# Reworking a minibinder for epoxide hydrolase ephF, swap by swap

The surface this binder covers is a largely hydrophobic stretch of helix and neighbouring loop on ephF, a bacterial epoxide hydrolase. The binder is a 63-residue miniprotein with three helices.

The target, possibly one domain of the full protein: MIALPALEGVEHRHVDVAEGVRIHVADAGPADGPAVMLVHGFPQNWWEWRDLIGPLAADGNRVLCPDLRGAGWSSAPRSRYTKTEMADDLAAVLDGLGVAKVKLVAHDWGGPVAFIMMLRHPEKVTGFSA

The starting binder: QVGYSKSELVRLFRRAAKYLLSPENAEKVKRRVEELARKYPDDEEGNEELFMKMRKVFLEYMQ

Modelled complex:
Amino acid sequence: MIALPALEGVEHRHVDVAEGVRIHVADAGPADGPAVMLVHGFPQNWWEWRDLIGPLAADGNRVLCPDLRGAGWSSAPRSRYTKTEMADDLAAVLDGLGVAKVKLVAHDWGGPVAFIMMLRHPEKVTGFSA
Amino acid sequence: QVGYSKSELVRLFRRAAKYLLSPENAEKVKRRVEELARKYPDDEEGNEELFMKMRKVFLEYMQ
């Protein structure tokens, strides 16, 4: 496994979201700031957002960049990954990190996952942009 | 959720339906979402209640 790339101001979290599934999250910015979750596309990972994390954090946002299951430094269980499972993973990440609500920003194939998260967990989402 | 206009909600749900559902179910969602939009007034402060109704419709077809 390739080591996590270092990026200044970014902490790395790991959240167990289901049996055998641990989600890596790049976490930056003020802990009490408005939370923004950046959902990567295929075949990327959190590193896709490397040029956006700093500016968003500097604006006072808490920036969360999860690796979807099967991507980056998250678990890759052998089963098929439905978009519903991926969306529920992201909701569980918020619970694990103690983050009540996020604005969702998504790219490419991350858009459908983020949309399903908004539909299934509307109380956890303050906004959506894809 | 946020201050989406009615037209923005319709576009969002139609695009999501085309991407996530079968052509047949996407057409059913399109019709029902458009019907909901005609039935309820636009709210300049946001259309959260309309969003929740469209959400229920979409979930019926998503399984």
């Amino acid at each position: 496994m390739i080591a996590l790339p270092a990026l200044e101001g970014v902490e790395h979290r790991h959240v167990d979201v289901a049996e055998g599934v641990r989600i890596h999250v790049a976490d930056a910015g003020p802990a009490d700031g408005p939370a923004v979750m950046l959902v990567h596309g295929f075949p990327q990972n959190w590193w896709e957002w490397r040029d956006l994390i700093g500016p968003l954090a500097a604006d006072g946002n808490r920036v969360l960049c999860p690796d979807l299951r099967g991507a980056g430094w998250s678990s890759a269980p052998r089963s098929r990954y439905t978009k519903t499972e991926m969306a529920d993973d992201l909701a569980a990440v918020l619970d694990g990190l103690g983050v009540a609500k996020v604005k969702l920003v998504a790219h490419d194939w991350g858009g459908p996952v983020a949309f399903i998260m908004m539909l299934r967990h509307p109380e956890k989402v303050t906004g959506f942009s894809a | 959720q946020v201050g989406y206009s009615k037209s923005e909600l319709v576009r969002l749900f139609r695009r999501a339906a085309k991407y996530l559902l079968s052509p047949e179910n996407a057409e059913k969602v399109k019709r029902r979402v458009e019907e909901l939009a005609r039935k309820y007034p636009d709210d300049e402060e946001g259309n959260e209640e309309l969003f929740m109704k469209m959400r229920k419709v979409f979930l019926e077809y998503m399984q």

All structures and changes in binding here are computed, and none has been checked by experiment.

At the start, the binder's first helix lies against target F115, with L20 also reaching K83, P112 and I116. Its third helix gathers around target L119, and its N-terminal loop meets target F128. Each design is built from the running best and compared with it.

## Design 1: Y19M

What does Y19M mean for binding?

Prediction: essentially unaltered binding.

Binder Y19, in the first helix, has no stable contact with the target. The methionine variant cannot be docked with confidence, so we cannot say what the more flexible side chain touches. The starting binder remains the running best.

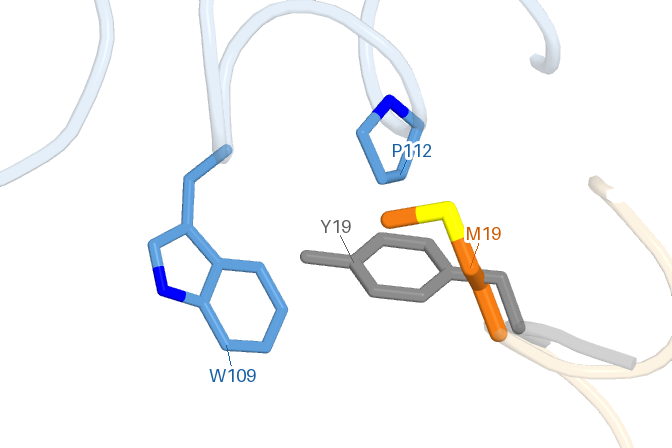
Y19M near target W109 and P112, with the old side chain in gray, the new one in orange and target residues in blue. Here and below, any dashes link polar atoms that lie close in one sampled model; the text counts only contacts that most of the models share.

## Design 2: L59I

Would we expect L59I to bind less well than the running best?

Prediction: no, binding should be comparable.

Binder L59 rests on target L119 from the third helix. Isoleucine keeps the size and hydrophobicity, which may be enough, although the variant's placement is uncertain. Leucine stays.

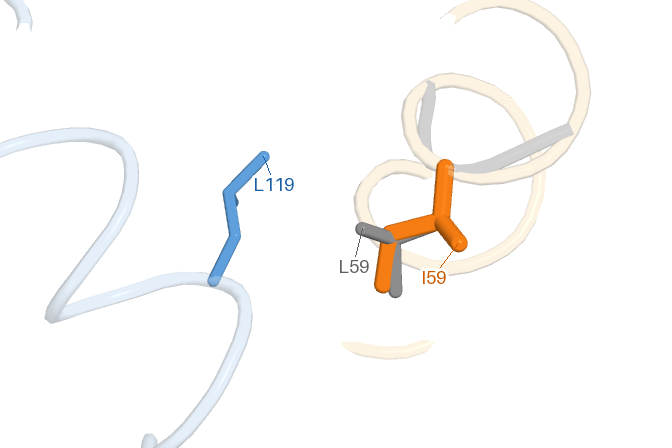
L59I beside target L119, with the variant overlaid on the earlier design's pose.

## Design 3: L12M

Is there any binding benefit from L12M?

Prediction: no benefit, no harm.

From the first helix, leucine and methionine both pack against target F115 and F128. Either nonpolar chain seems to suit these rings, and L12 is retained.

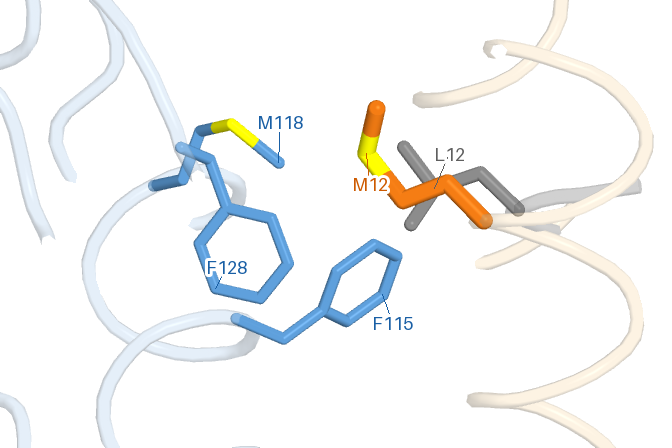
L12M among target F115, M118 and F128.

## Design 4: F51W

How does F51W affect affinity?

Prediction: no discernible effect.

Binder F51, in the third helix, leans on target M118. Tryptophan offers a larger aromatic face, but the model is too uncertain to show where it goes. The swap is not kept.

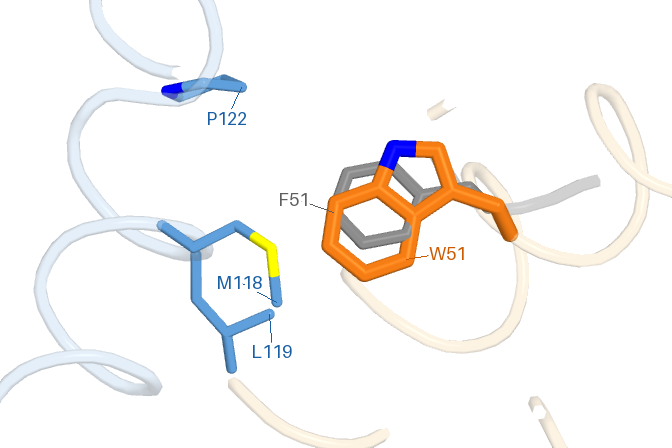
F51W near target M118, L119 and P122.

## Design 5: V2L

What is the consequence of V2L for binding?

Prediction: enhanced binding.

In the binder's N-terminal loop, V2 only grazes target T126 and G127. Leucine's contact is also light but extends to V125, so the extra nonpolar reach may explain the gain. V2L joins the running best.

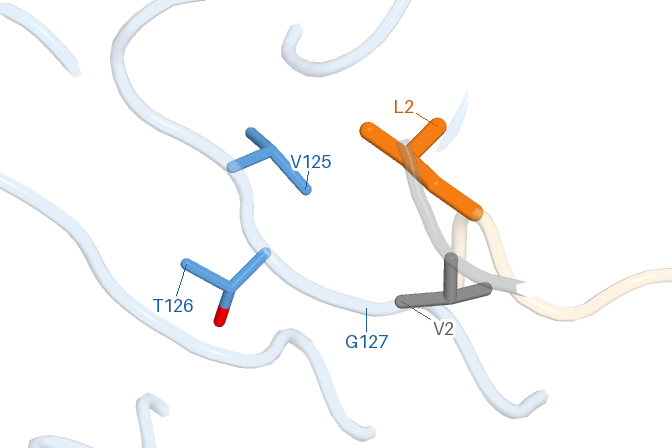
V2L alongside target V125, T126 and G127.

## Design 6: L59N

Should we anticipate weaker binding with L59N?

Prediction: yes, weaker binding.

Asparagine puts a polar amide where binder L59 meets the hydrocarbon side chain of target L119. No reliable pose emerges, but since isoleucine is tolerated, the loss of hydrophobicity is a plausible cause. L59 stays.

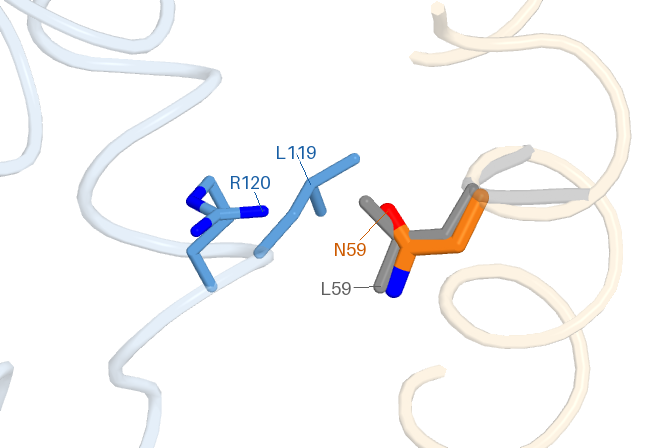
L59N near target L119 and R120, with the variant overlaid on the earlier design's pose.

## Design 7: L2Y

Does binding gain anything from L2Y?

Prediction: nothing, it is a liability.

Binder L2 brushes the target loop from V125 to G127. A rigid, hydroxyl-tipped ring may fit there less well than leucine, though the variant's pose is too doubtful to confirm this. We keep L2.

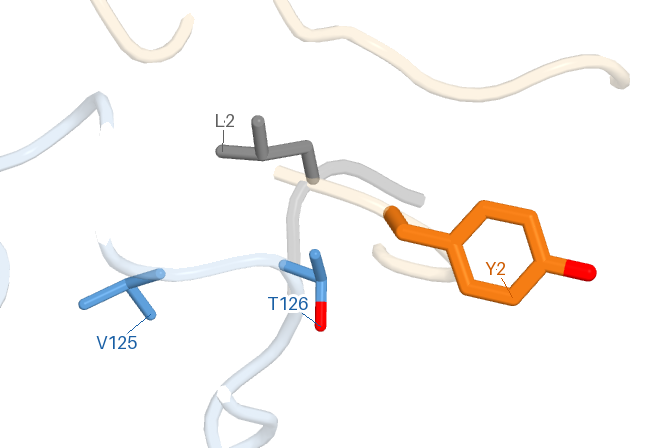
L2Y next to target V125 and T126.

## Design 8: A16M

What effect does A16M have on affinity?

Prediction: affinity increases greatly.

Binder A16, in the first helix, touches only target F115. Methionine keeps that contact and stretches to G111 and P112, while binder Y19 now settles against P112 too. Glycine has no side chain, so the long methionine probably fills space that alanine leaves empty. A16M is carried forward.

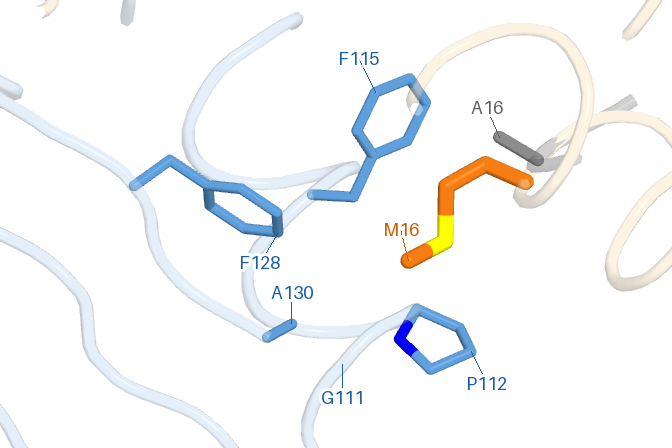
A16M with target G111, P112, F115, F128 and A130.

## Design 9: Y4F

What does Y4F do to binding?

Prediction: it strengthens binding.

Y4, in the binder's N-terminal loop, packs against target F128 and hydrogen-bonds to its backbone. Phenylalanine gives up that bond, stays on F128 and adds M118. Nonpolar packing seems to be worth more here than the hydrogen bond. Y4F enters the running best.

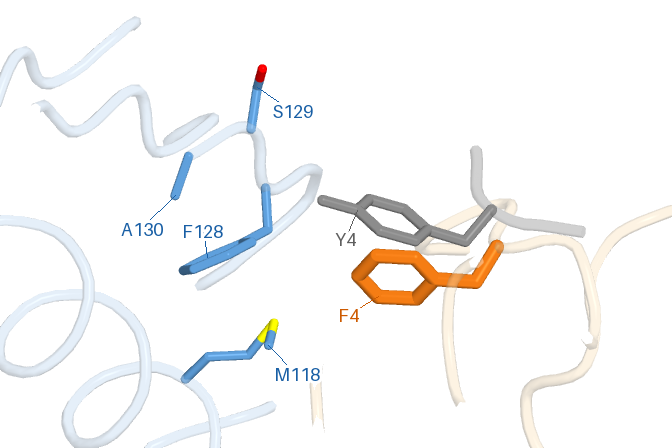
Y4F beside target M118, F128, S129 and A130.

## Design 10: F51M

Would we expect F51M to bind less well than the running best?

Prediction: yes, far less well.

Binder F51 by now covers target M118 and L119, whereas methionine holds no lasting contact. Binder F4 also loses M118, and although F13 picks it up, that apparently does not compensate. The ring may support neighbouring contacts as well as its own. F51 stays.

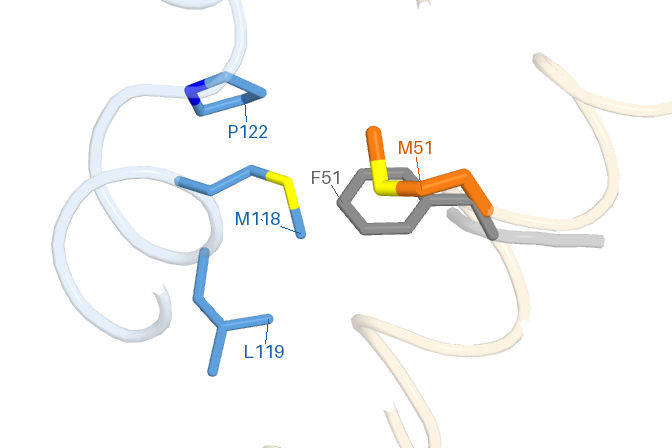
F51M near target M118, L119 and P122.

## Design 11: Y19M and K30I

Is there any benefit from Y19M together with K30I?

Prediction: yes, stronger binding.

Binder Y19 touches target P112, and methionine adds the nonpolar ring of W109. In the second helix, neither K30 nor I30 engages the target consistently. The new contact makes M19 a tempting explanation, but Y19M alone was neutral in the starting binder and K30I is untested alone, so neither can claim the credit. Both are kept.

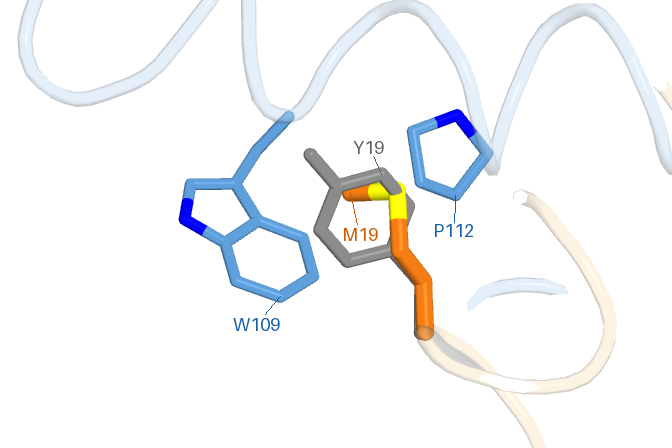
Y19M beside target W109 and P112.

## Design 12: M16L

How does M16L affect affinity?

Prediction: affinity falls sharply.

Leucine at binder position 16 keeps target P112 and F115 but loses G111, which alanine also misses. Hydrophobicity alone seems insufficient, and methionine's slender, unbranched reach is probably what fits. M16 is retained.

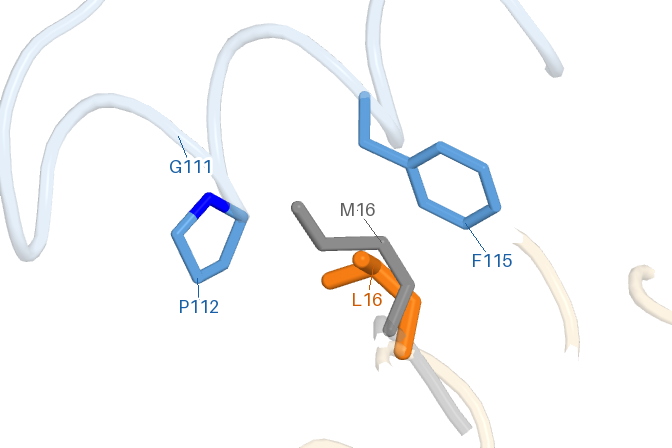
M16L against target G111, P112 and F115.

## Design 13: E49R

What is the consequence of E49R for binding?

Prediction: little or no change.

This swap reverses a charge in the binder's third helix, but neither side chain makes sustained contact with the target, which likely explains the indifference. E49 stays.

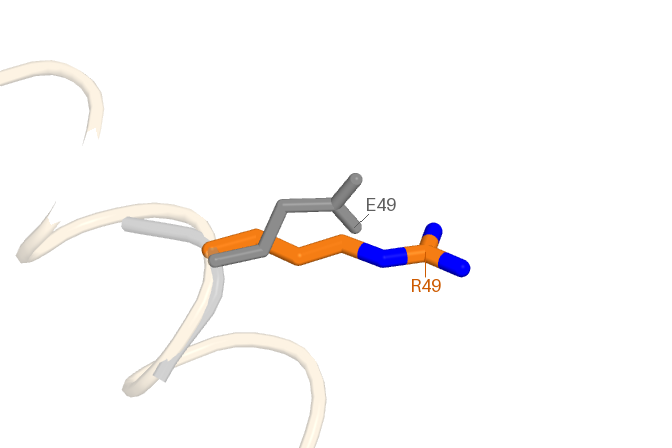
E49R, with no target residue close enough to be drawn.

## Design 14: F4M and L12I

Should we anticipate weaker binding from F4M plus L12I?

Prediction: yes, binding weakens.

Methionine at binder position 4 keeps target F128 but lets go of M118. I12 contacts F115 and F128 just as leucine does, and binder F51 gains P122. Losing the ring at position 4 could be the cost, but so could isoleucine's different branching, and this design cannot separate them. Neither swap is kept.

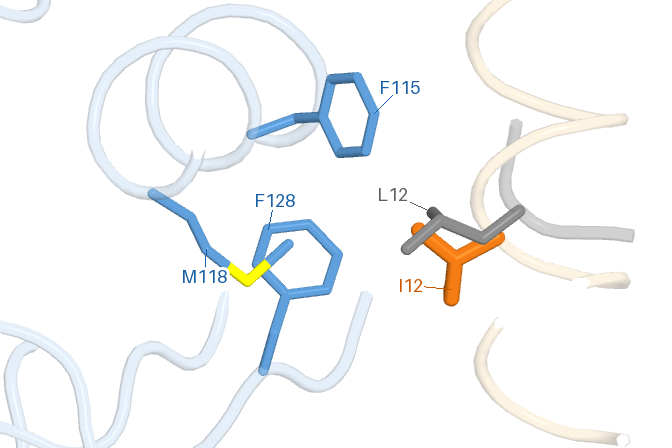
L12I among target F115, M118 and F128.

## Design 15: F51I

Does F51I offer any binding benefit?

Prediction: none, it is a serious liability.

Isoleucine at binder position 51 holds target M118 but loses L119, and binder F4 again parts from M118. With methionine also costly and tryptophan neutral in the starting binder, this position appears to need a broad aromatic face. F51 remains.

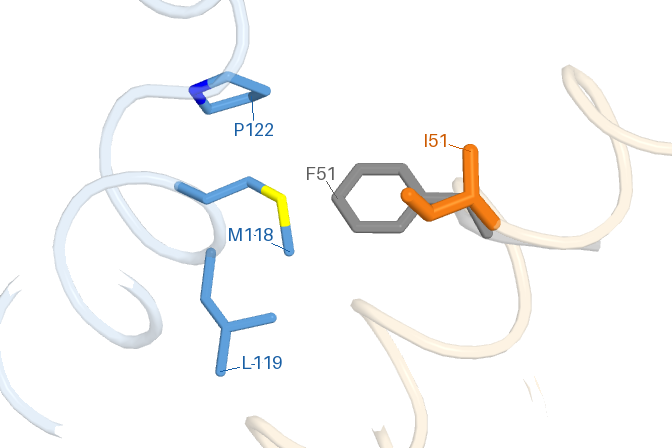
F51I near target M118, L119 and P122.

## Design 16: M62V

What effect does M62V have on affinity?

Prediction: no appreciable effect.

Near the end of the third helix, valine packs on target I116 as methionine does. Binder L59 gains target R120 and the backbone of binder Q63 hydrogen-bonds to target T84, while binder L20 loses F115. These shifts may offset one another. M62 stays.

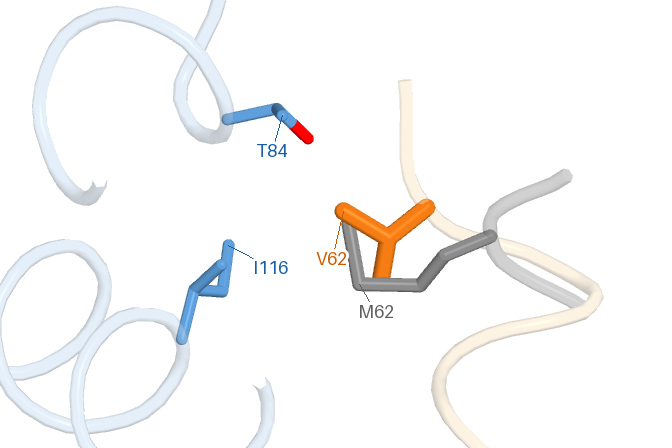
M62V near target T84 and I116.

## Design 17: L2D and F58L

What do L2D and F58L together mean for binding?

Prediction: greatly reduced binding.

In the running best, binder L2 nestles against target M118, V125, T126 and G127, while F58 in the third helix covers F115 and L119. Aspartate brings charge to a mostly nonpolar spot, and leucine removes a ring. Either could hurt, and the variant has no trustworthy pose to help apportion blame. Both are dropped.

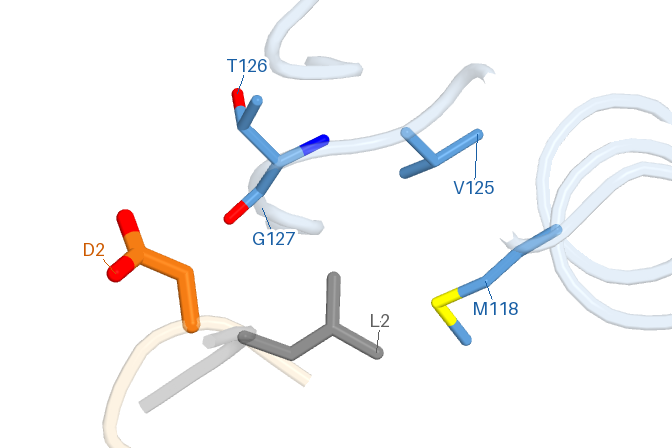
L2D beside target M118, V125, T126 and G127.

## The overall best

Design 11 comes out on top, carrying V2L, Y4F, A16M, Y19M and K30I. It is predicted to bind far better than the starting binder, and its interface is modelled with confidence.

Its sequence: QLGFSKSELVRLFRRMAKMLLSPENAEKVIRRVEELARKYPDDEEGNEELFMKMRKVFLEYMQ

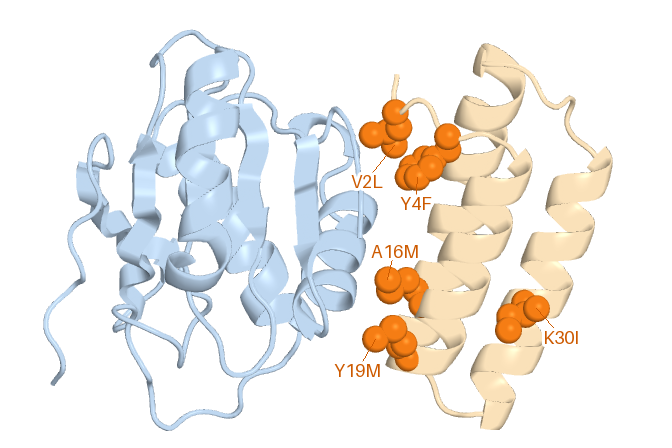
The final complex, with the target in pale blue, the binder in pale orange and the side chains that differ from the start as orange spheres.

## What this target wants

The predictions favor nonpolar side chains of the right shape, spread across target F115, M118, L119 and F128. The clearest preferences are methionine at binder position 16, reaching G111 and P112, and an aromatic ring at 51, where phenylalanine covers M118 and L119. In the N-terminal loop, they favor leucine at 2 and phenylalanine at 4, even at the price of a hydrogen bond. M19 extends the interface to W109, though its benefit appears only alongside I30.

Binder positions 12, 59 and 62 tolerate the similar hydrophobic replacements tried singly. F13, L20, F58 and R55, which hydrogen-bonds to the backbone of target L119, also carry the modelled interface, but none is tested on its own.

The predictions argue against alanine or leucine at 16, methionine or isoleucine at 51, tyrosine at 2 and polar asparagine at 59. F4M with L12I and L2D with F58L are also disfavored, though only as pairs.